Side-chain changes in a nanobody designed against an Enterococcus DUF7736 protein

The target is a DUF7736 domain-containing protein from Enterococcus, and the sequence used may be a single domain of it. The site is a largely helical surface with adjoining loops, presenting hydrophobic, aromatic and polar side chains.

Target sequence: MTDQEKVIFSAYTSIYISSNISAMHEYIESKIKRTLFSHELIDPEVQKEIREKVSSDYNKIDVTERKKVERALYE

Starting nanobody (VHH, 122 residues): DVQLVESGGGSVQAGGSLRLSCAASGRTSSIKEMAWFRQAPGKEREFVVAIMLKSGATSYADSVKGRFTISVDNAKDTVYLQMNSLKPEDTAVYYCAAVVRFSYGGGGYDYWGLGTQVTVSS

Numbering is sequential along each chain and follows no antibody scheme. All complex structures are computed, and each effect on binding is estimated by scoring the modelled interface, with nothing measured.

At the start, binder CDR3 lies against the target's helices, with Tyr104 reaching target Tyr16, Ile21, Met24, His25, Ile28 and Leu41. CDR1 and CDR2 cover target Thr35, Phe37 and Ser38, and framework Phe47 meets target His39. Each candidate is compared with its parent, the best design up to that point. All swaps are in the binder.

(1) The first candidate is Ser59Asn/Val99Met/Phe102Ser/Ser103Gly. Ser59 rests on target Phe37 and Phe102 on target His25, Ser38 and Leu41, while Val99 and Ser103 only graze the surface. Predicted affinity decreases sharply, and no reliable binding arrangement emerges. Loss of the Phe102 ring is a plausible cause, although the swaps cannot be separated.

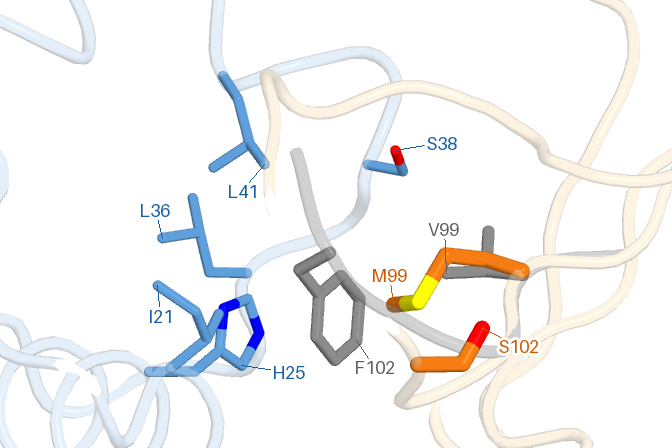
Phe102Ser and Val99Met laid onto the parent's pose near target His25, Ser38 and Leu41, with old side chains gray, new ones orange and target residues blue. The close-ups each come from a single predicted structure, whose polar contacts are dashed; some don't hold up in repeat predictions, and the text doesn't count them.

(2) Gly108Ile/Tyr109Gly changes a glycine whose backbone hydrogen-bonds to target Ser38 and a tyrosine that lies against the same serine. The candidate is far inferior by the score and cannot be placed with confidence. A β-branched residue may distort the loop just as the tyrosine's support is removed.

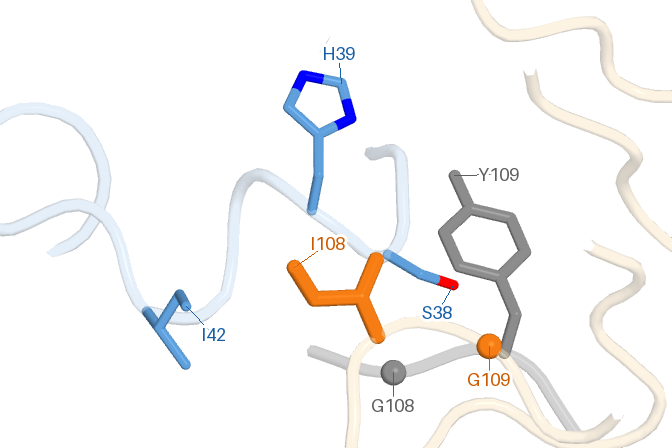
Gly108Ile and Tyr109Gly beside target Ser38, His39 and Ile42.

(3) In Met52Arg/Arg101Gln, the original CDR2 methionine contacts target Thr35 and Phe37, and the original arginine skims target Ile21. Predicted affinity increases, and this candidate becomes the parent. Arg52 gives up Phe37 but keeps Thr35, forms a salt bridge with target Glu29, and hydrogen-bonds to target His25 and the Leu36 backbone. Gln101 remains peripheral. The gain probably comes from Arg52, whose long side chain and guanidinium group can serve several polar partners at once.

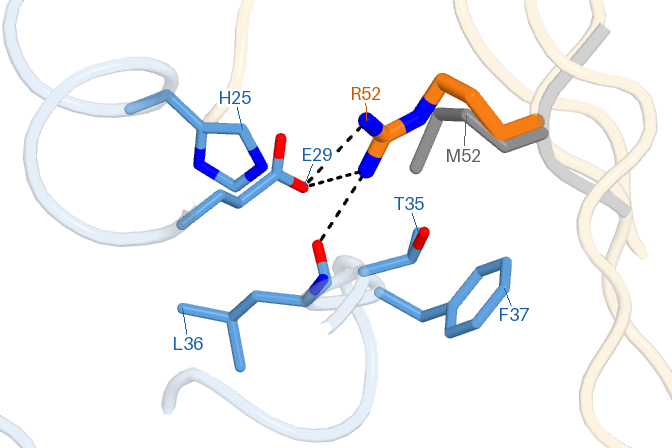
Met52Arg among target His25, Glu29, Thr35, Leu36 and Phe37.

(4) Phe102Gly/Tyr104Ser replaces both rings that lie on the target's helices, including the tyrosine that hydrogen-bonds to target His25. A large decrease in predicted affinity follows. Gly102 and Ser104 only brush target Ser22 and Ile21, respectively, and binder Arg52 loses its own bond to His25. Such small residues presumably leave the hydrophobic surface uncovered.

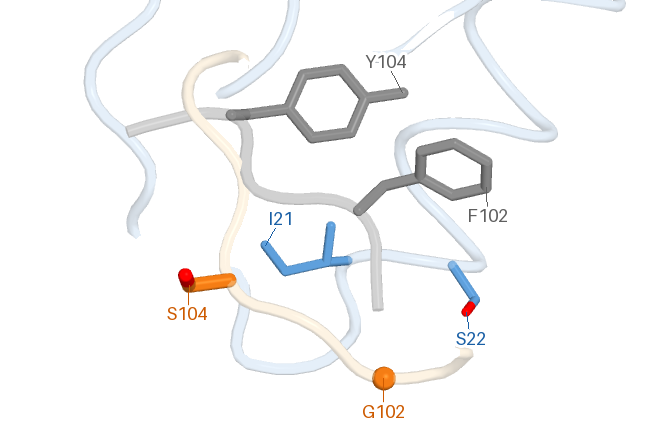
Tyr104Ser and Phe102Gly near target Ile21 and Ser22, with the parent laid onto the new pose.

(5) Next is Glu33Asp/Arg52Lys/Ser59Met/Gly107Ala. Glu33 lies on target Phe37 and bonds to the Ser38 backbone, Arg52 holds its network around target Glu29, Ser59 contacts Phe37, and Gly107 is at the margin. By the score the candidate is far inferior, with no dependable pose. The swaps at 33 and 52 conserve charge, so reach and hydrogen-bond geometry may matter too, though the other swaps could also be responsible.

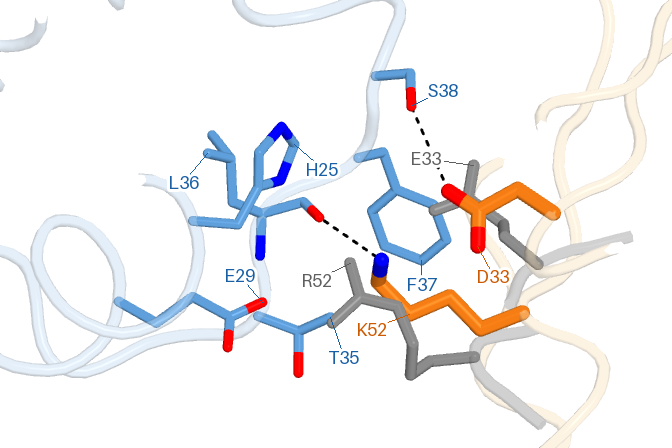
Arg52Lys and Glu33Asp with target His25, Glu29, Phe37 and Ser38.

(6) Phe102Met/Tyr109Phe alters the ring on target His25, Ser38 and Leu41 and the tyrosine now touching target Ser38 and His39. Predicted affinity decreases steeply. Met102 keeps those partners and adds target Phe37, while Phe109 retains only Ser38. These contacts do not explain so large a drop, but a flat ring at 102 or the hydroxyl at 109 may be important.

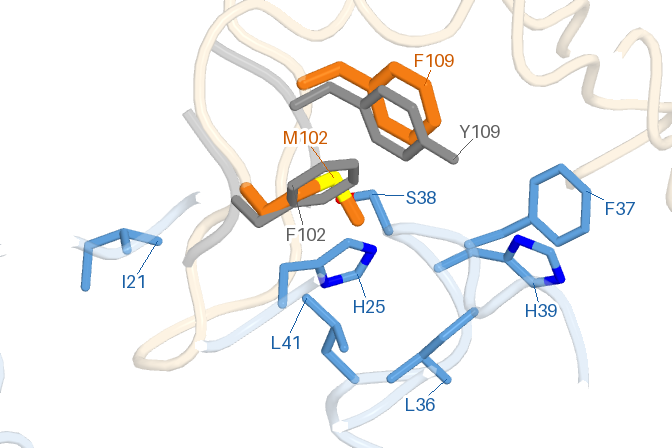
Phe102Met and Tyr109Phe against target His25, Phe37, Ser38, His39 and Leu41.

(7) Ser103Asn/Gly106Asn involves CDR3 residues that merely approach target Leu41 and Ile42, respectively. The candidate is superior by the score and replaces the parent. Both asparagines stay just as marginal, so direct contacts do not account for the gain. An effect on loop conformation is possible.

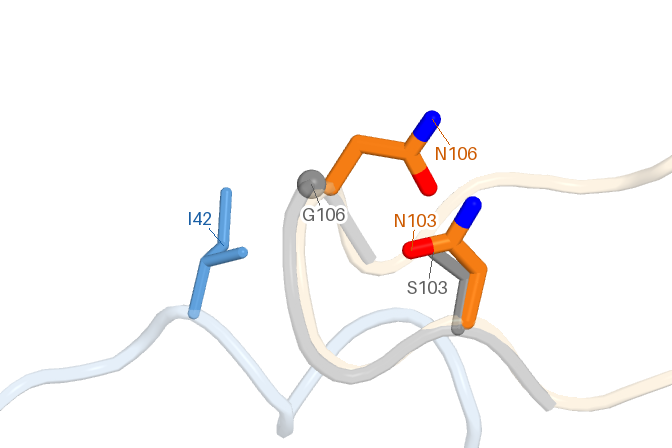
Ser103Asn and Gly106Asn near target Ile42.

(8) In the new parent, the Gly107 backbone bonds to target Ser38, and Tyr109 lies on target Ser38 and His39. With Gly107Asp/Tyr109Gly, predicted affinity decreases. Asp107 trades the hydrogen bond for contact with target Ile42, a poor match for a carboxylate, and Gly109 makes no lasting contact. Binder Val99 now meets Ser38, which apparently does not compensate.

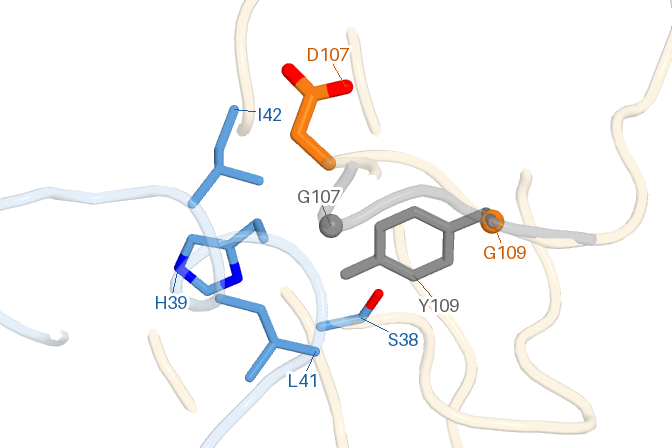
Gly107Asp and Tyr109Gly beside target Ser38, His39, Leu41 and Ile42.

(9) Gly108Lys/Asp110Asn changes another glycine bonded to target Ser38, along with an aspartate that has no persistent target contact. Predicted affinity is essentially unchanged, and the parent is kept. Lys108 only grazes Ser38, and Asn110 stays off the interface. The backbone bond from 108 therefore seems dispensable, and the position can accept a side chain.

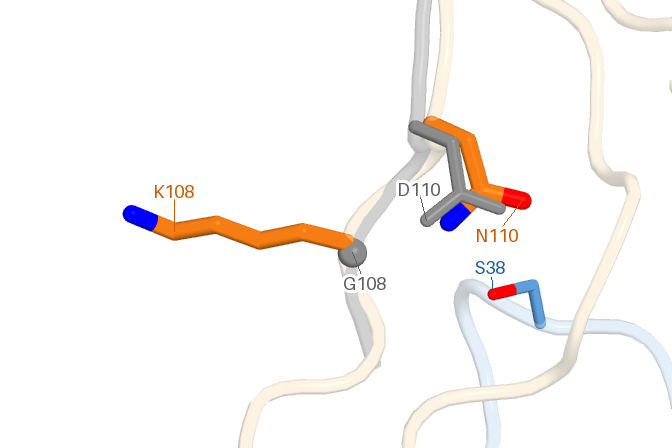
Gly108Lys and Asp110Asn near target Ser38.

(10) Asn106Phe/Gly107Val puts hydrophobic residues in place of an asparagine skimming target Ile42 and the glycine bonded to target Ser38. This candidate is inferior by the score. Phe106 remains marginal, Val107 meets Ile42 instead of bonding to Ser38, and binder Tyr104 loses target Ile21. Bulk at 107 may shift the loop at a cost that the new contact does not repay.

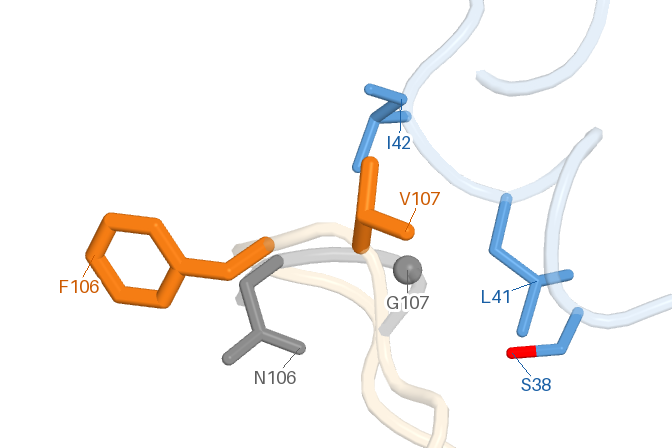
Gly107Val and Asn106Phe with target Ser38, Leu41 and Ile42.

(11) Tyr104Val/Asn106Ile swaps the tyrosine spanning the target's hydrophobic patch and the asparagine near target Ile42. The decrease in predicted affinity is large. Val104 hardly reaches target Tyr16 and Ile21, Ile106 is peripheral, and binder Gly107 loses its bond to target Ser38. Valine is likely too short to fill the site, and it cannot supply the hydrogen bond to target His25.

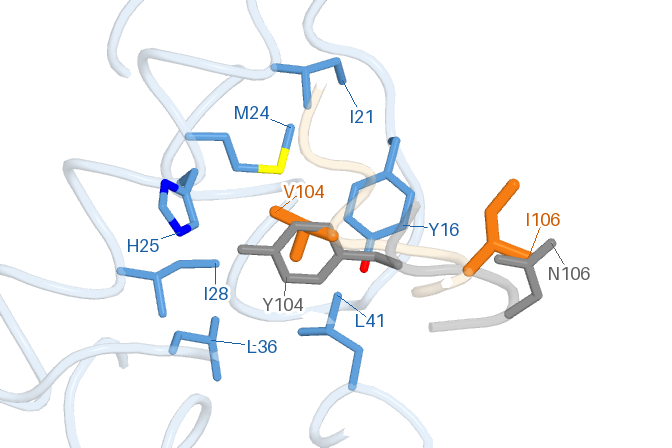
Tyr104Val and Asn106Ile facing target Tyr16, Ile21, Met24, His25, Ile28 and Leu41.

(12) Tyr104Thr/Gly107Ala changes the same tyrosine together with the glycine bonded to target Ser38. The score rates it far inferior. Thr104 retains only target Tyr16 and Ile21, Ala107 forfeits the hydrogen bond, and binder Phe102 comes away from target Ser38 and Leu41. A hydroxyl on a short side chain appears to be no substitute for one carried on a ring.

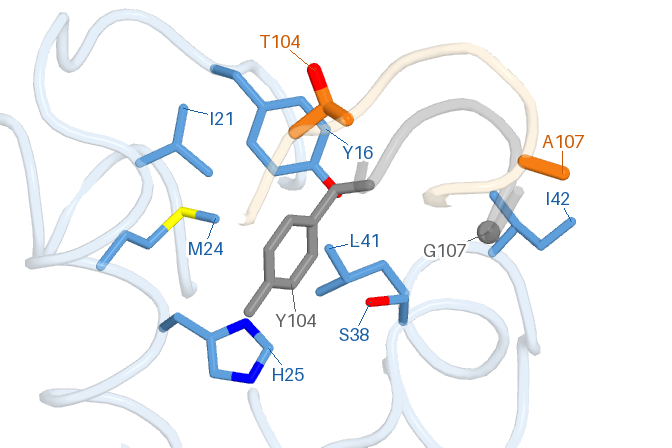
Tyr104Thr and Gly107Ala near target Tyr16, Ile21, His25, Ser38 and Leu41.

(13) Ala50Glu/Phe102Tyr/Gly105Ile/Gly108Lys spans CDR2 and CDR3. Ala50 rests on target Phe37, Phe102 covers target His25, Ser38 and Leu41, Gly105 skims target Ile42, and Gly108 bonds to Ser38. Predicted affinity increases, and all these swaps are carried forward. Glu50 lies on Phe37 and Ser38 and hydrogen-bonds to both the side chain and backbone of target His39. Tyr102 keeps His25 and Leu41, Ile105 reaches target Tyr16, and Lys108 has no stable contact. Elsewhere in the binder, Ser59 gains a bond to His39, Val99 meets Ser38 and Tyr104 adds target Leu36, while Gly107 loses its Ser38 bond. The new polar and hydrophobic contacts plausibly outweigh the lost backbone bonds, but no swap can be credited alone.

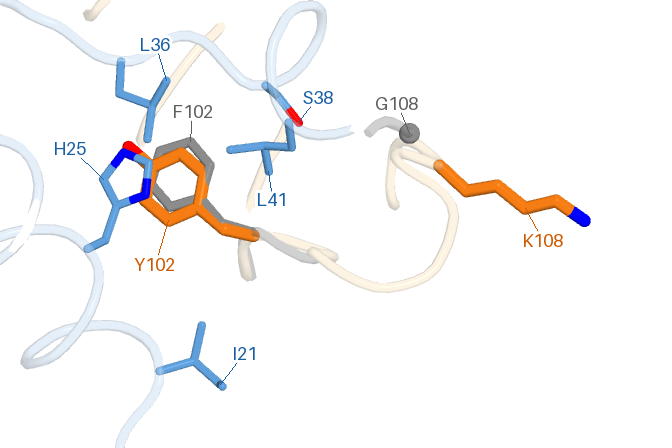
Phe102Tyr and Gly108Lys with target Ile21, His25, Leu36, Ser38 and Leu41.

(14) Glu33Lys/Tyr102His reverses the charge of the residue on target Phe37 and the Ser38 backbone, and changes the ring on target His25 and Leu41. The candidate is far inferior by the score, and its placement is uncertain. Lysine cannot accept a hydrogen bond as glutamate does, and the smaller, more polar histidine may cover Leu41 less well.

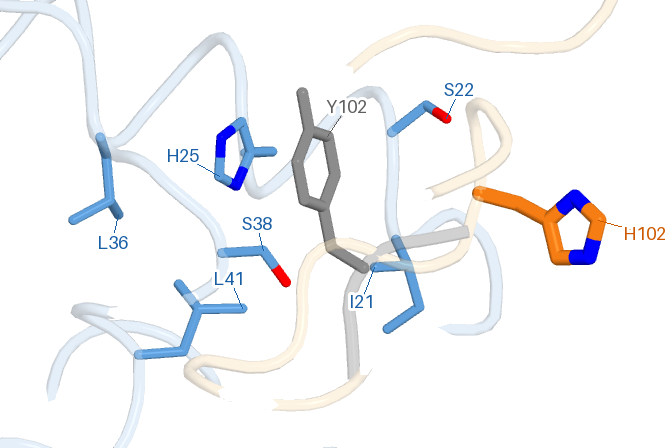
Tyr102His laid onto the parent's pose near target His25, Ser38 and Leu41.

(15) Arg52Gln/Thr58Pro/Tyr104Leu/Gly107Leu replaces the arginine paired with target Glu29 and the tyrosine on the hydrophobic patch. Thr58 and Gly107 have only slight contact, with target Phe37 and with target Ser38 and Ile42, respectively. Predicted affinity decreases greatly, and no trustworthy complex results. Removing the salt bridge and the central ring together is a likely explanation.

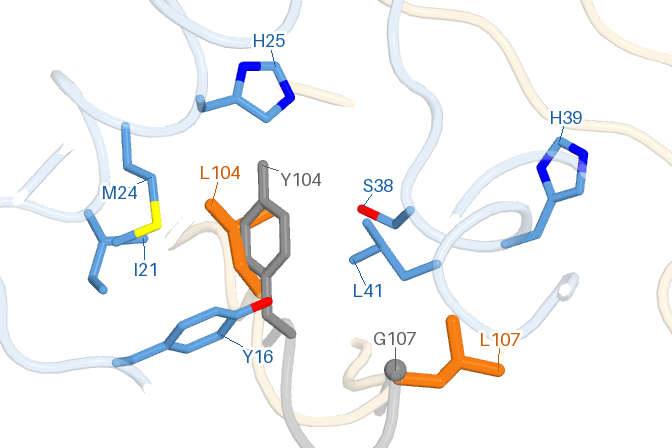
Tyr104Leu and Gly107Leu beside target Tyr16, Ile21, Met24, His25, Ser38 and Leu41.

(16) In the parent, Tyr102 covers target His25 and Leu41, while Tyr109 lies on target Ser38 and bonds to the His39 backbone. Tyr102Leu/Tyr109Thr proves far inferior by the score and yields no settled pose. Leucine lacks a flat face, and threonine is probably too short to make the same bond.

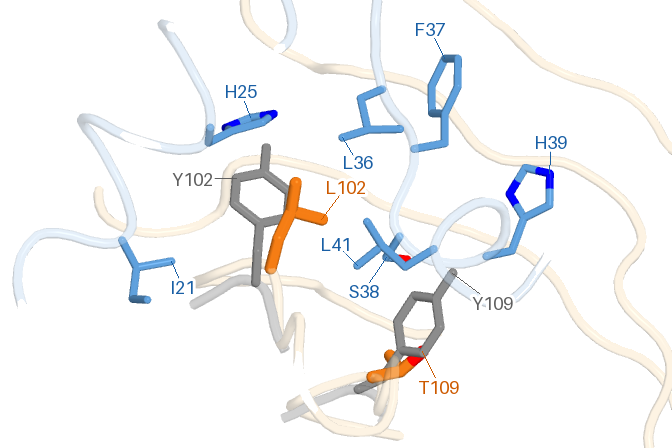
Tyr102Leu and Tyr109Thr near target His25, Phe37, Ser38, His39 and Leu41.

(17) Glu33Thr/Asn103Phe changes the glutamate on target Phe37 and the Ser38 backbone, and an asparagine at the edge of target Leu41. Predicted affinity decreases strongly, leaving the binding geometry undetermined. Threonine may fail to reach the backbone, or the added ring may disturb CDR3.

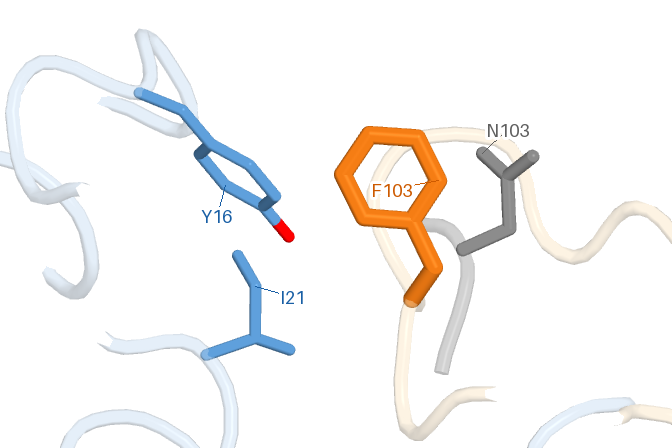
Asn103Phe near target Tyr16 and Ile21.

The best design is candidate 13, which carries Ala50Glu/Met52Arg/Arg101Gln/Phe102Tyr/Ser103Asn/Gly105Ile/Gly106Asn/Gly108Lys. It is far superior to the starting nanobody by the score, and its interface is predicted with confidence.

Final sequence: DVQLVESGGGSVQAGGSLRLSCAASGRTSSIKEMAWFRQAPGKEREFVVEIRLKSGATSYADSVKGRFTISVDNAKDTVYLQMNSLKPEDTAVYYCAAVVQYNYINGKYDYWGLGTQVTVSS

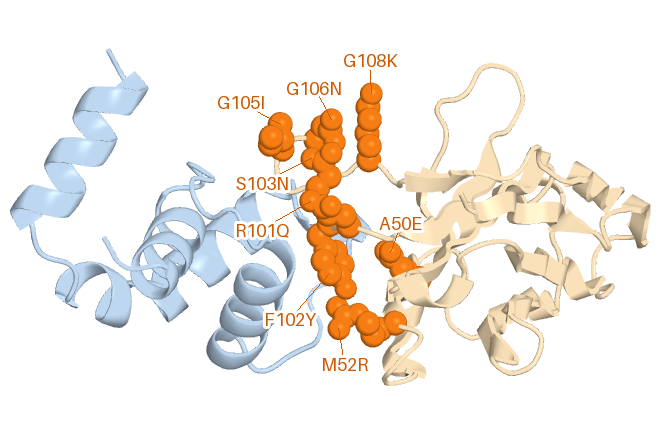
The whole final complex, with the target pale blue, the binder pale orange and side chains that differ from the start as orange spheres.

Because swaps always come in groups, the preferences at individual positions are inferences. On the hydrophobic side of the site, the predictions favor tyrosine at binder position 104, spread across target Tyr16, Ile21, Met24, Ile28, Leu36 and Leu41 and hydrogen-bonded to His25. They also favor phenylalanine or tyrosine at 102, over target His25 and Leu41, with Ile105 extending the coverage of Tyr16.

On the polar side, they favor long side chains with well-placed bonding groups. Binder Arg52 pairs with target Glu29, Glu33 reaches the target Ser38 backbone, and Glu50 and Tyr109 engage target His39, supported by binder Ser59 and Phe47. Positions 101, 103, 106 and 108 accept polar residues and make little direct contact. The changes to avoid, on these predictions, are smaller or non-aromatic residues at 102 and 104, loss of the tyrosine at 109, replacement of Glu33 or Arg52 even with the same charge, and any of the tested side chains in place of Gly107.